The surface this nanobody covers on Natronomonas thioredoxin is made mostly of loops, with a little helix and strand at their edges. It offers a tryptophan, a cysteine and a proline from the active-site motif, stretches of backbone available for hydrogen bonding, and a neighbouring polar patch.

Target sequence: MSVTLKDFYADWCGPCKTQDPILEELAEDYPDVEFDKVDVDSEQDVANEYQVRSLPTLIVENDQGVVERFVGVTQRDDLETALGDAGA

Starting nanobody: QVQLQESGGGLVQAGGSLRLSCAASGIILRLNAVAWYRQTPGKQRERIAIIDRGGGIEYVDSVKGRFTISRDDAKNTMYLQMNSLIPEDTAVYYCNLWEALIDDVELFWGRGTQVTVSS

Co-folded model of the target and the binder:
Amino acid sequence: MSVTLKDFYADWCGPCKTQDPILEELAEDYPDVEFDKVDVDSEQDVANEYQVRSLPTLIVENDQGVVERFVGVTQRDDLETALGDAGA
Amino acid sequence: QVQLQESGGGLVQAGGSLRLSCAASGIILRLNAVAWYRQTPGKQRERIAIIDRGGGIEYVDSVKGRFTISRDDAKNTMYLQMNSLIPEDTAVYYCNLWEALIDDVELFWGRGTQVTVSS
Repeated sequence: MSVTLKDFYADWCGPCKTQDPILEELAEDYPDVEFDKVDVDSEQDVANEYQVRSLPTLIVENDQGVVERFVGVTQRDDLETALGDAGA
Repeated sequence: QVQLQESGGGLVQAGGSLRLSCAASGIILRLNAVAWYRQTPGKQRERIAIIDRGGGIEYVDSVKGRFTISRDDAKNTMYLQMNSLIPEDTAVYYCNLWEALIDDVELFWGRGTQVTVSS
């Protein structure tokens, strides 16, 4: 099962900067998960596809689709639960 | 509840000027970062001018010296003064606001106003 965590962000987004270290530490423990950073200013079509209206928005998905969607700064425990549900 | 309404677009000859307005309701512009974006067909929106939350102003190189962003707090309205217009400035212009909350930033967009610069 291919698992991806998409991080929708922008350079001007303060809460996104709070989220960054949480994701960096999480990624060290999940080397098989693709951590995909999506800049909403340069990848607007992807942000529109996922209907992103607030930042950060974190989406955990696998080969079967979106497993979980988080809006705003999200703590590690919630992300780990979603990654486990997605097959990671 | 939050609404952003652009106005002031239209057809103008090269070398001319336009002033765009963005009136806001349901949200206070001076408390938030506000920006002008523009979009040409087939391209993504480009942020061309911003007033950040601290009042700092930035422009992309292609409009520096020709465009001026400003804000009237009493009218809750943002402006873009566009001078020395060239055909490459033809685009739909959008005002954008993002509201900083504790854990996230909410994005708000206007509906856009067309600017067409003829040679």

All structures and binding outcomes here come from computation rather than measurement. Residues are numbered sequentially along each chain, not by an antibody scheme.

At the start, the binder's framework meets the polar patch: its Y37 hydrogen-bonds to target D41, its R47 forms a salt bridge with the same aspartate, and its Q44 and R45 contact target Q44. The CDR3 loop, where all the following mutations lie, supplies the other contacts through W98, D103, V105 and L107. Each variant is built on and compared with the working design, the best so far.

What does V105M do to the starting design? It ranks lower and is dropped. The binder's valine rests against target W12, C13 and P15 while its backbone hydrogen-bonds to that of target L55. With methionine, the complex cannot be modelled reliably, which suggests that a long, flexible side chain fits this spot poorly.

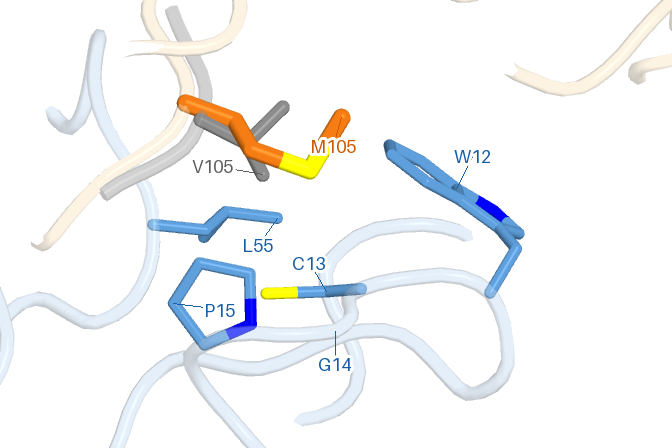
V105M is shown near target W12, C13, G14, P15 and L55, with the old side chain gray, the new one orange and target residues blue. Here and below, any dashes link polar atoms that lie close in one sampled model; the description keeps to bonds found in a majority of the models.

How do D103V and L107Q fare together? The pair underperforms in silico and is set aside. Binder D103 pairs its backbone with target V73, while binder L107 does so with target R53 and lies against W12, R53 and L55. The variant has no dependable predicted placement, and neither mutation can be blamed alone.

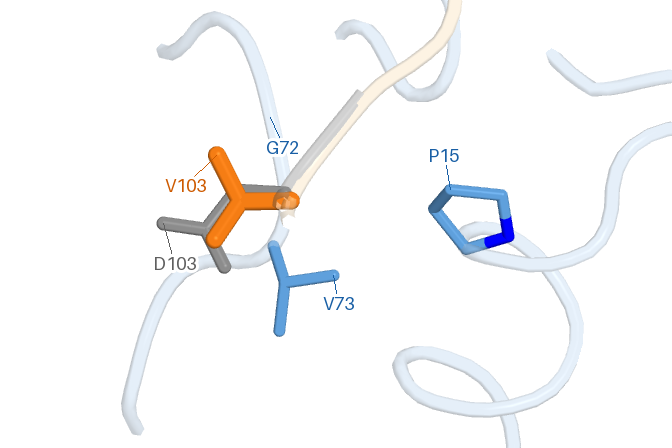
D103V is shown with target P15, G72 and V73.

What follows from D104L? This variant ranks higher and becomes the working design. Aspartate and leucine both only graze target P15, S54, L55, P56, V71 and G72, so the contacts do not explain the gain. Possibly it helps to remove a charge from beside this uncharged surface, where it would be partly cut off from water.

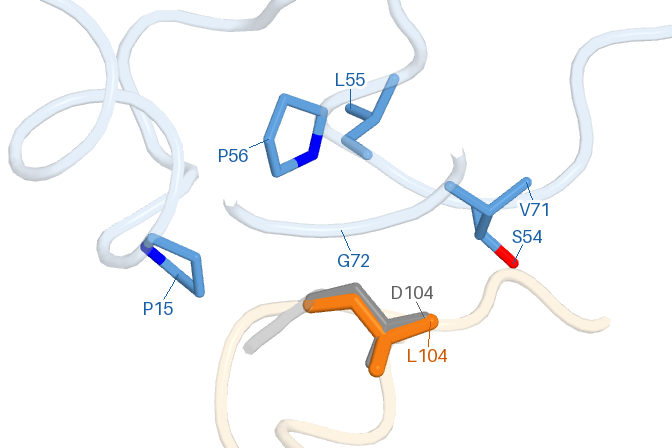
D104L is shown with target P15, S54, L55, P56, V71 and G72.

Does E106S change the ranking? It leaves it about level, so E106 stays. The glutamate skims target R53 and S54, whereas serine hydrogen-bonds to S54. Such a bond may do little more than replace one with water.

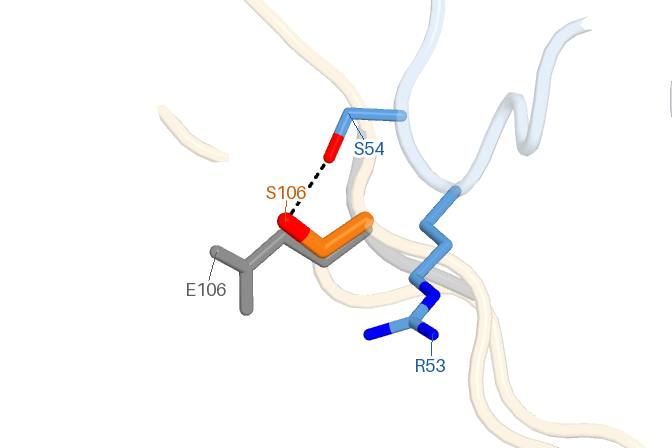
E106S appears beside target R53 and S54.

What about E106F at the same position? It underperforms in silico and is discarded. The ring settles against target S54, which glutamate hardly reaches, but a small polar residue may be a poor partner for so much hydrophobic surface.

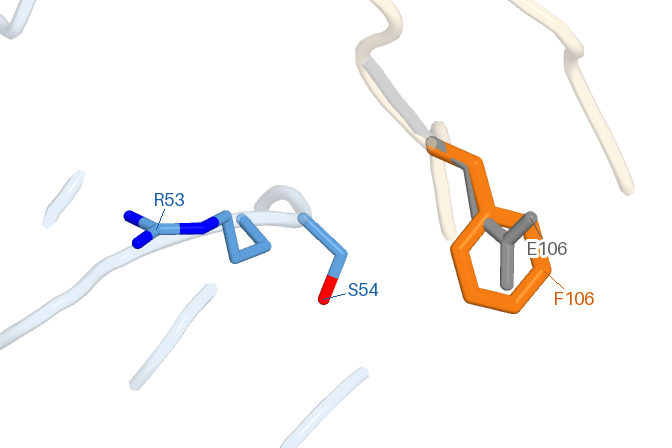
E106F appears beside target R53 and S54.

Where does D103I rank? It comes in lower, and the aspartate is retained. Isoleucine preserves the backbone bond and contact with target V73, while binder L104 and V105 gain contacts with target G72 and L55, respectively. Nothing in these contacts accounts for the decline.

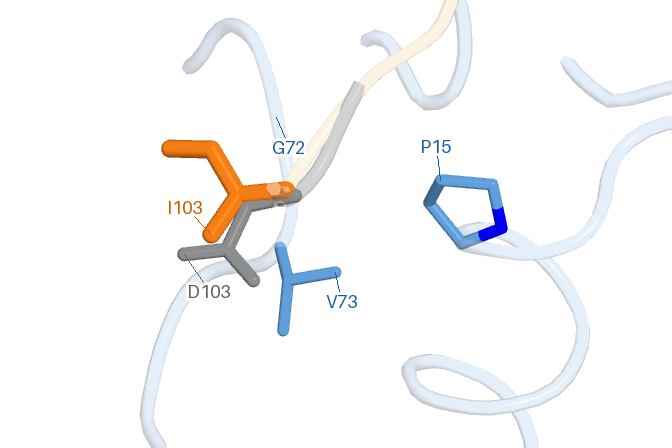
D103I is drawn with target P15, G72 and V73.

How does L104I compare with the working design? The two rank about equally, and leucine stays. Isoleucine sits more closely against target S54, V71 and G72, but the salt bridge from binder R47 to target D41 disappears. These changes may offset each other.

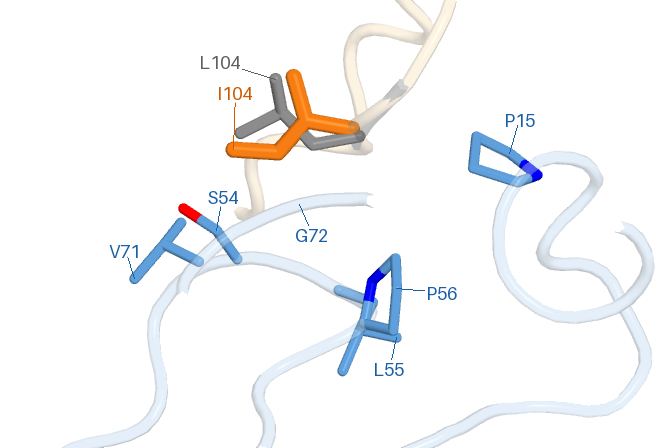
L104I is drawn with target P15, S54, L55, P56, V71 and G72.

What happens when L104N accompanies L107G? The ranking is essentially unchanged, and neither is adopted. Asparagine brushes the same target residues as leucine. Glycine gives up side-chain contact with target W12 and R53 but keeps the backbone bond to R53, while binder W98 and V105 gain contact with target L55. The leucine side chain at 107 thus seems dispensable in this combination, perhaps because its neighbours compensate.

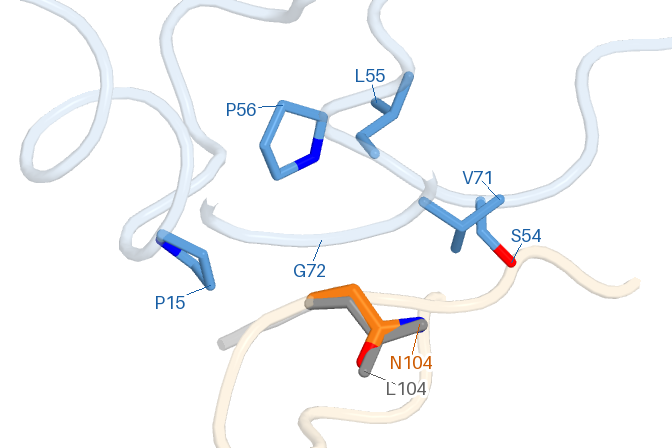
L104N is shown among target P15, S54, L55, P56, V71 and G72.

What is the effect of L104W with V105W? The variant ranks lower and is left behind. In the working design, L104 touches the target lightly, and V105 fits against target W12 and P15 with a backbone bond to L55. The variant yields no trustworthy complex. Crowding is plausible, though either tryptophan could cause it.

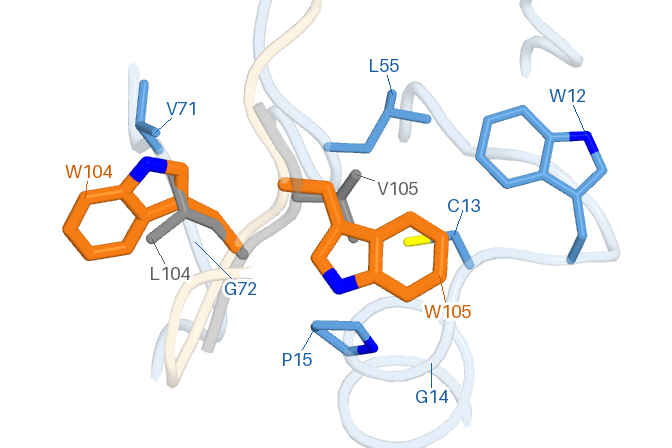
V105W and L104W are shown with target W12, C13, G14, P15, L55, V71 and G72.

How does the design respond to L107H? It underperforms by a wide margin in silico, so leucine remains. That leucine lies against target W12 and R53 and bonds to the R53 backbone, whereas histidine leaves the binder's placement uncertain. Since glycine is tolerated alongside L104N, accommodating a polar ring may cost more than losing leucine does.

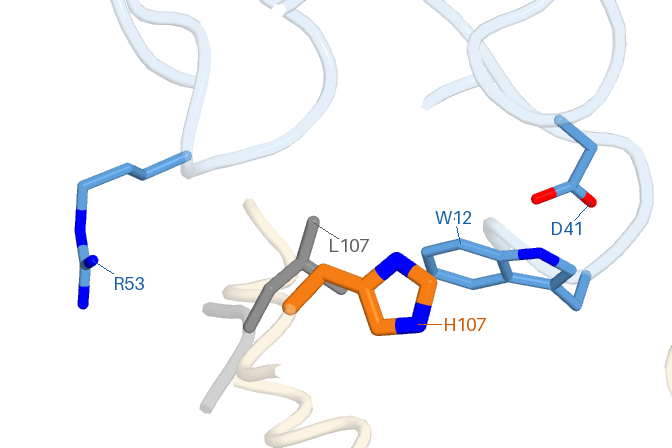
L107H appears with target W12, D41 and R53.

What comes of combining W98Q and V105S? The pair ranks far lower and is not kept. Binder W98 and V105 both contact target W12, and the valine also covers target P15. No reliable arrangement emerges with the smaller, polar replacements. Lost nonpolar contact may be the reason, but the two effects cannot be separated.

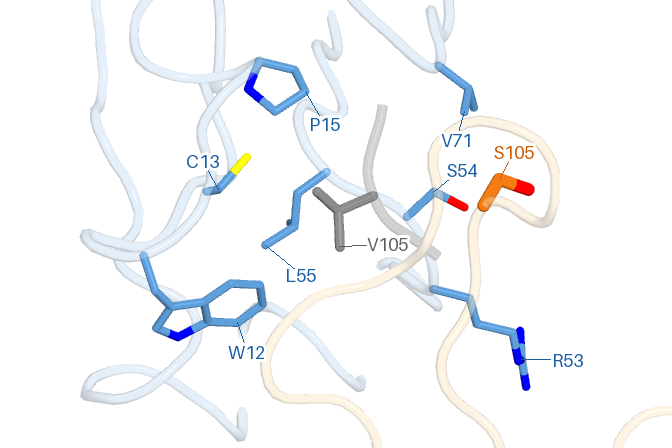
V105S, laid onto the earlier design's pose, is shown with target W12, C13, P15, R53, S54, L55 and V71.

Where does W98R place the design? It ranks far higher and becomes the working design. Arginine lies against target W12 just as tryptophan does, and the salt bridge between binder R47 and target D41 is lost, so the contacts alone do not explain the gain. Arginine's positive charge may interact favorably with the aromatic ring, or suit a target that is acidic overall.

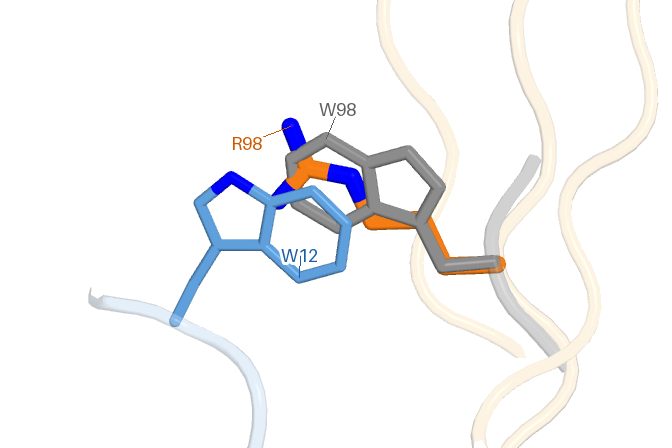
W98R is drawn beside target W12.

How does L107D fare on this background? It falls far lower in the ranking and is dropped. Leucine contacts target W12, R53 and L55 and bonds to the R53 backbone, while the aspartate variant cannot be placed with confidence. Although that arginine is nearby, a carboxylate probably pays heavily for sitting beside the tryptophan and leucine of the target.

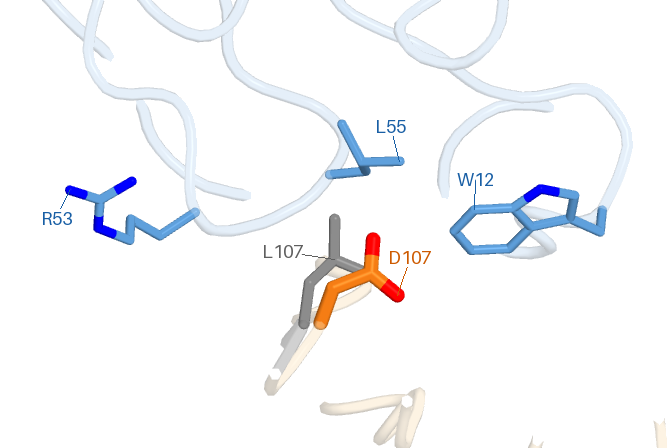
L107D, laid onto the earlier design's pose, is shown with target W12, R53 and L55.

What do A100E and V105L do together? They outperform the working design in silico, and both are carried forward. Glutamate reaches target P15, where alanine has no steady contact. Leucine keeps valine's contacts with target C13 and P15 and its backbone bond to L55, and adds W12. Elsewhere, binder Q44 gains a hydrogen bond to the target S42 backbone, and binder L104 closes onto target S54 and V71. Fuller coverage of the active-site motif may explain the gain, but neither mutation is tested alone.

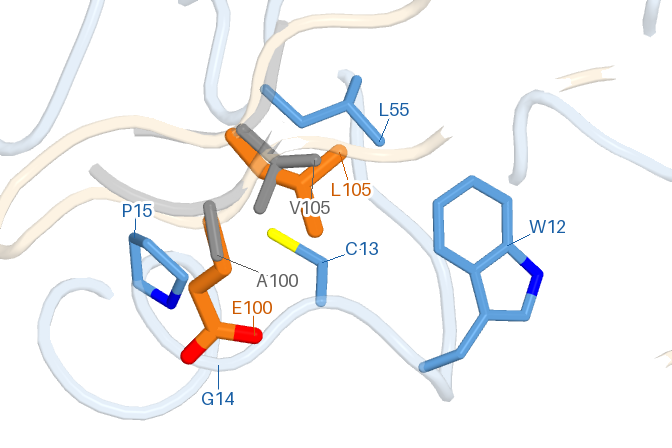
V105L and A100E are shown with target W12, C13, G14, P15 and L55.

What results from D103M plus L105Y? The variant underperforms sharply in silico and is discarded. Methionine retains the contacts with target V73, and tyrosine those with target W12, C13, P15 and L55. However, binder E100 loses target P15, and binder L104 loses target S54 and V71. The larger tyrosine may displace the loop, although methionine could contribute.

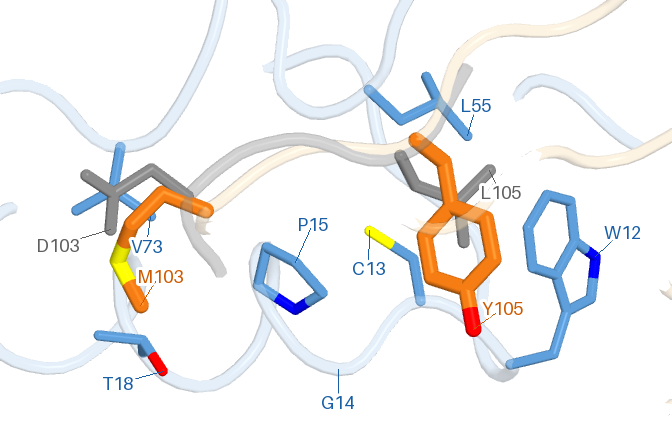
L105Y and D103M are shown with target W12, C13, G14, P15, T18, L55 and V73.

How does R98S compare? It ranks far lower, so arginine stays. Serine scarcely reaches target W12, against which arginine rests. Binder Q44 also loses its hydrogen bonds to the backbone of target S42 and Q44, and binder L104 loses contact with target S54. This suggests that the long side chain at 98 helps seat the wider interface.

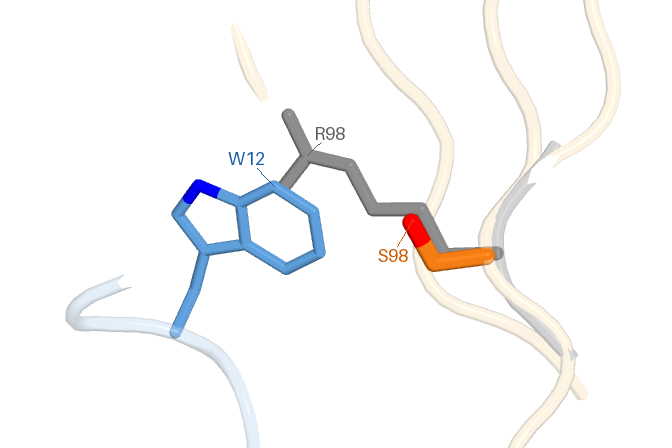
R98S is drawn beside target W12.

What does D103Y bring? It ranks about the same, and D103 is retained. Tyrosine makes the same backbone bond and contact with target V73. Since tyrosine is tolerated and isoleucine ranks lower, branching close to the backbone may matter more here than size or charge.

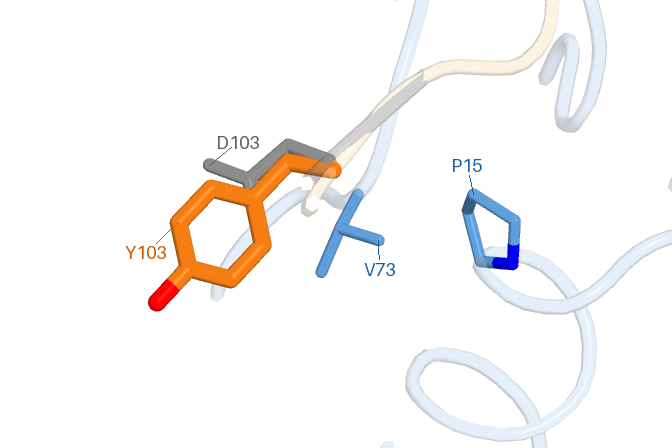
D103Y appears with target P15 and V73.

The best design overall carries W98R, A100E, D104L and V105L. It ranks far higher than the start, and its interface is confidently predicted, with the salt bridge from binder R47 to target D41 present again.

Final sequence: QVQLQESGGGLVQAGGSLRLSCAASGIILRLNAVAWYRQTPGKQRERIAIIDRGGGIEYVDSVKGRFTISRDDAKNTMYLQMNSLIPEDTAVYYCNLREELIDLLELFWGRGTQVTVSS

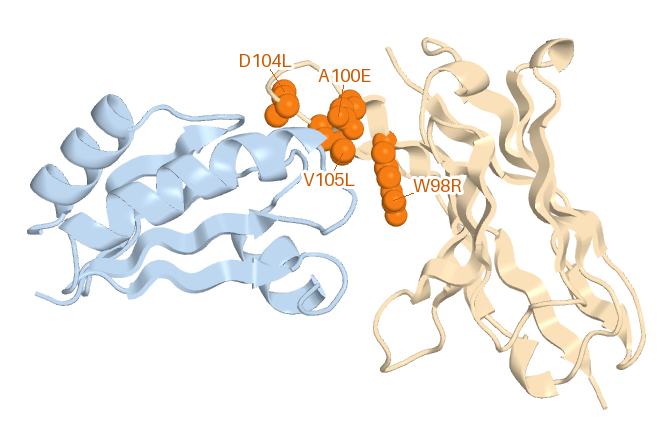
The whole final complex is shown with the target pale blue, the binder pale orange and side chains that differ from the start as orange spheres.

The predictions favor a binder whose CDR3 backbone at 103, 105 and 107 pairs with target V73, L55 and R53, while its framework Y37, Q44, R45 and R47 engage the polar patch of target D41, S42 and Q44. The clearest side-chain preference is arginine at binder position 98, against target W12. Leucine at 105 and glutamate at 100 are favored as a pair around target P15. Position 104 does better with uncharged leucine or isoleucine than with aspartate, and leucine suits 107, although glycine passes there alongside L104N. Position 103 accepts aspartate or tyrosine, and 106 glutamate or serine.

The predictions disfavor serine at 98, isoleucine at 103, methionine at 105, phenylalanine at 106, and histidine or aspartate at 107. Aromatic residues or serine at 105 and glutamine at 98 or 107 also look risky, though that evidence comes only from paired mutations.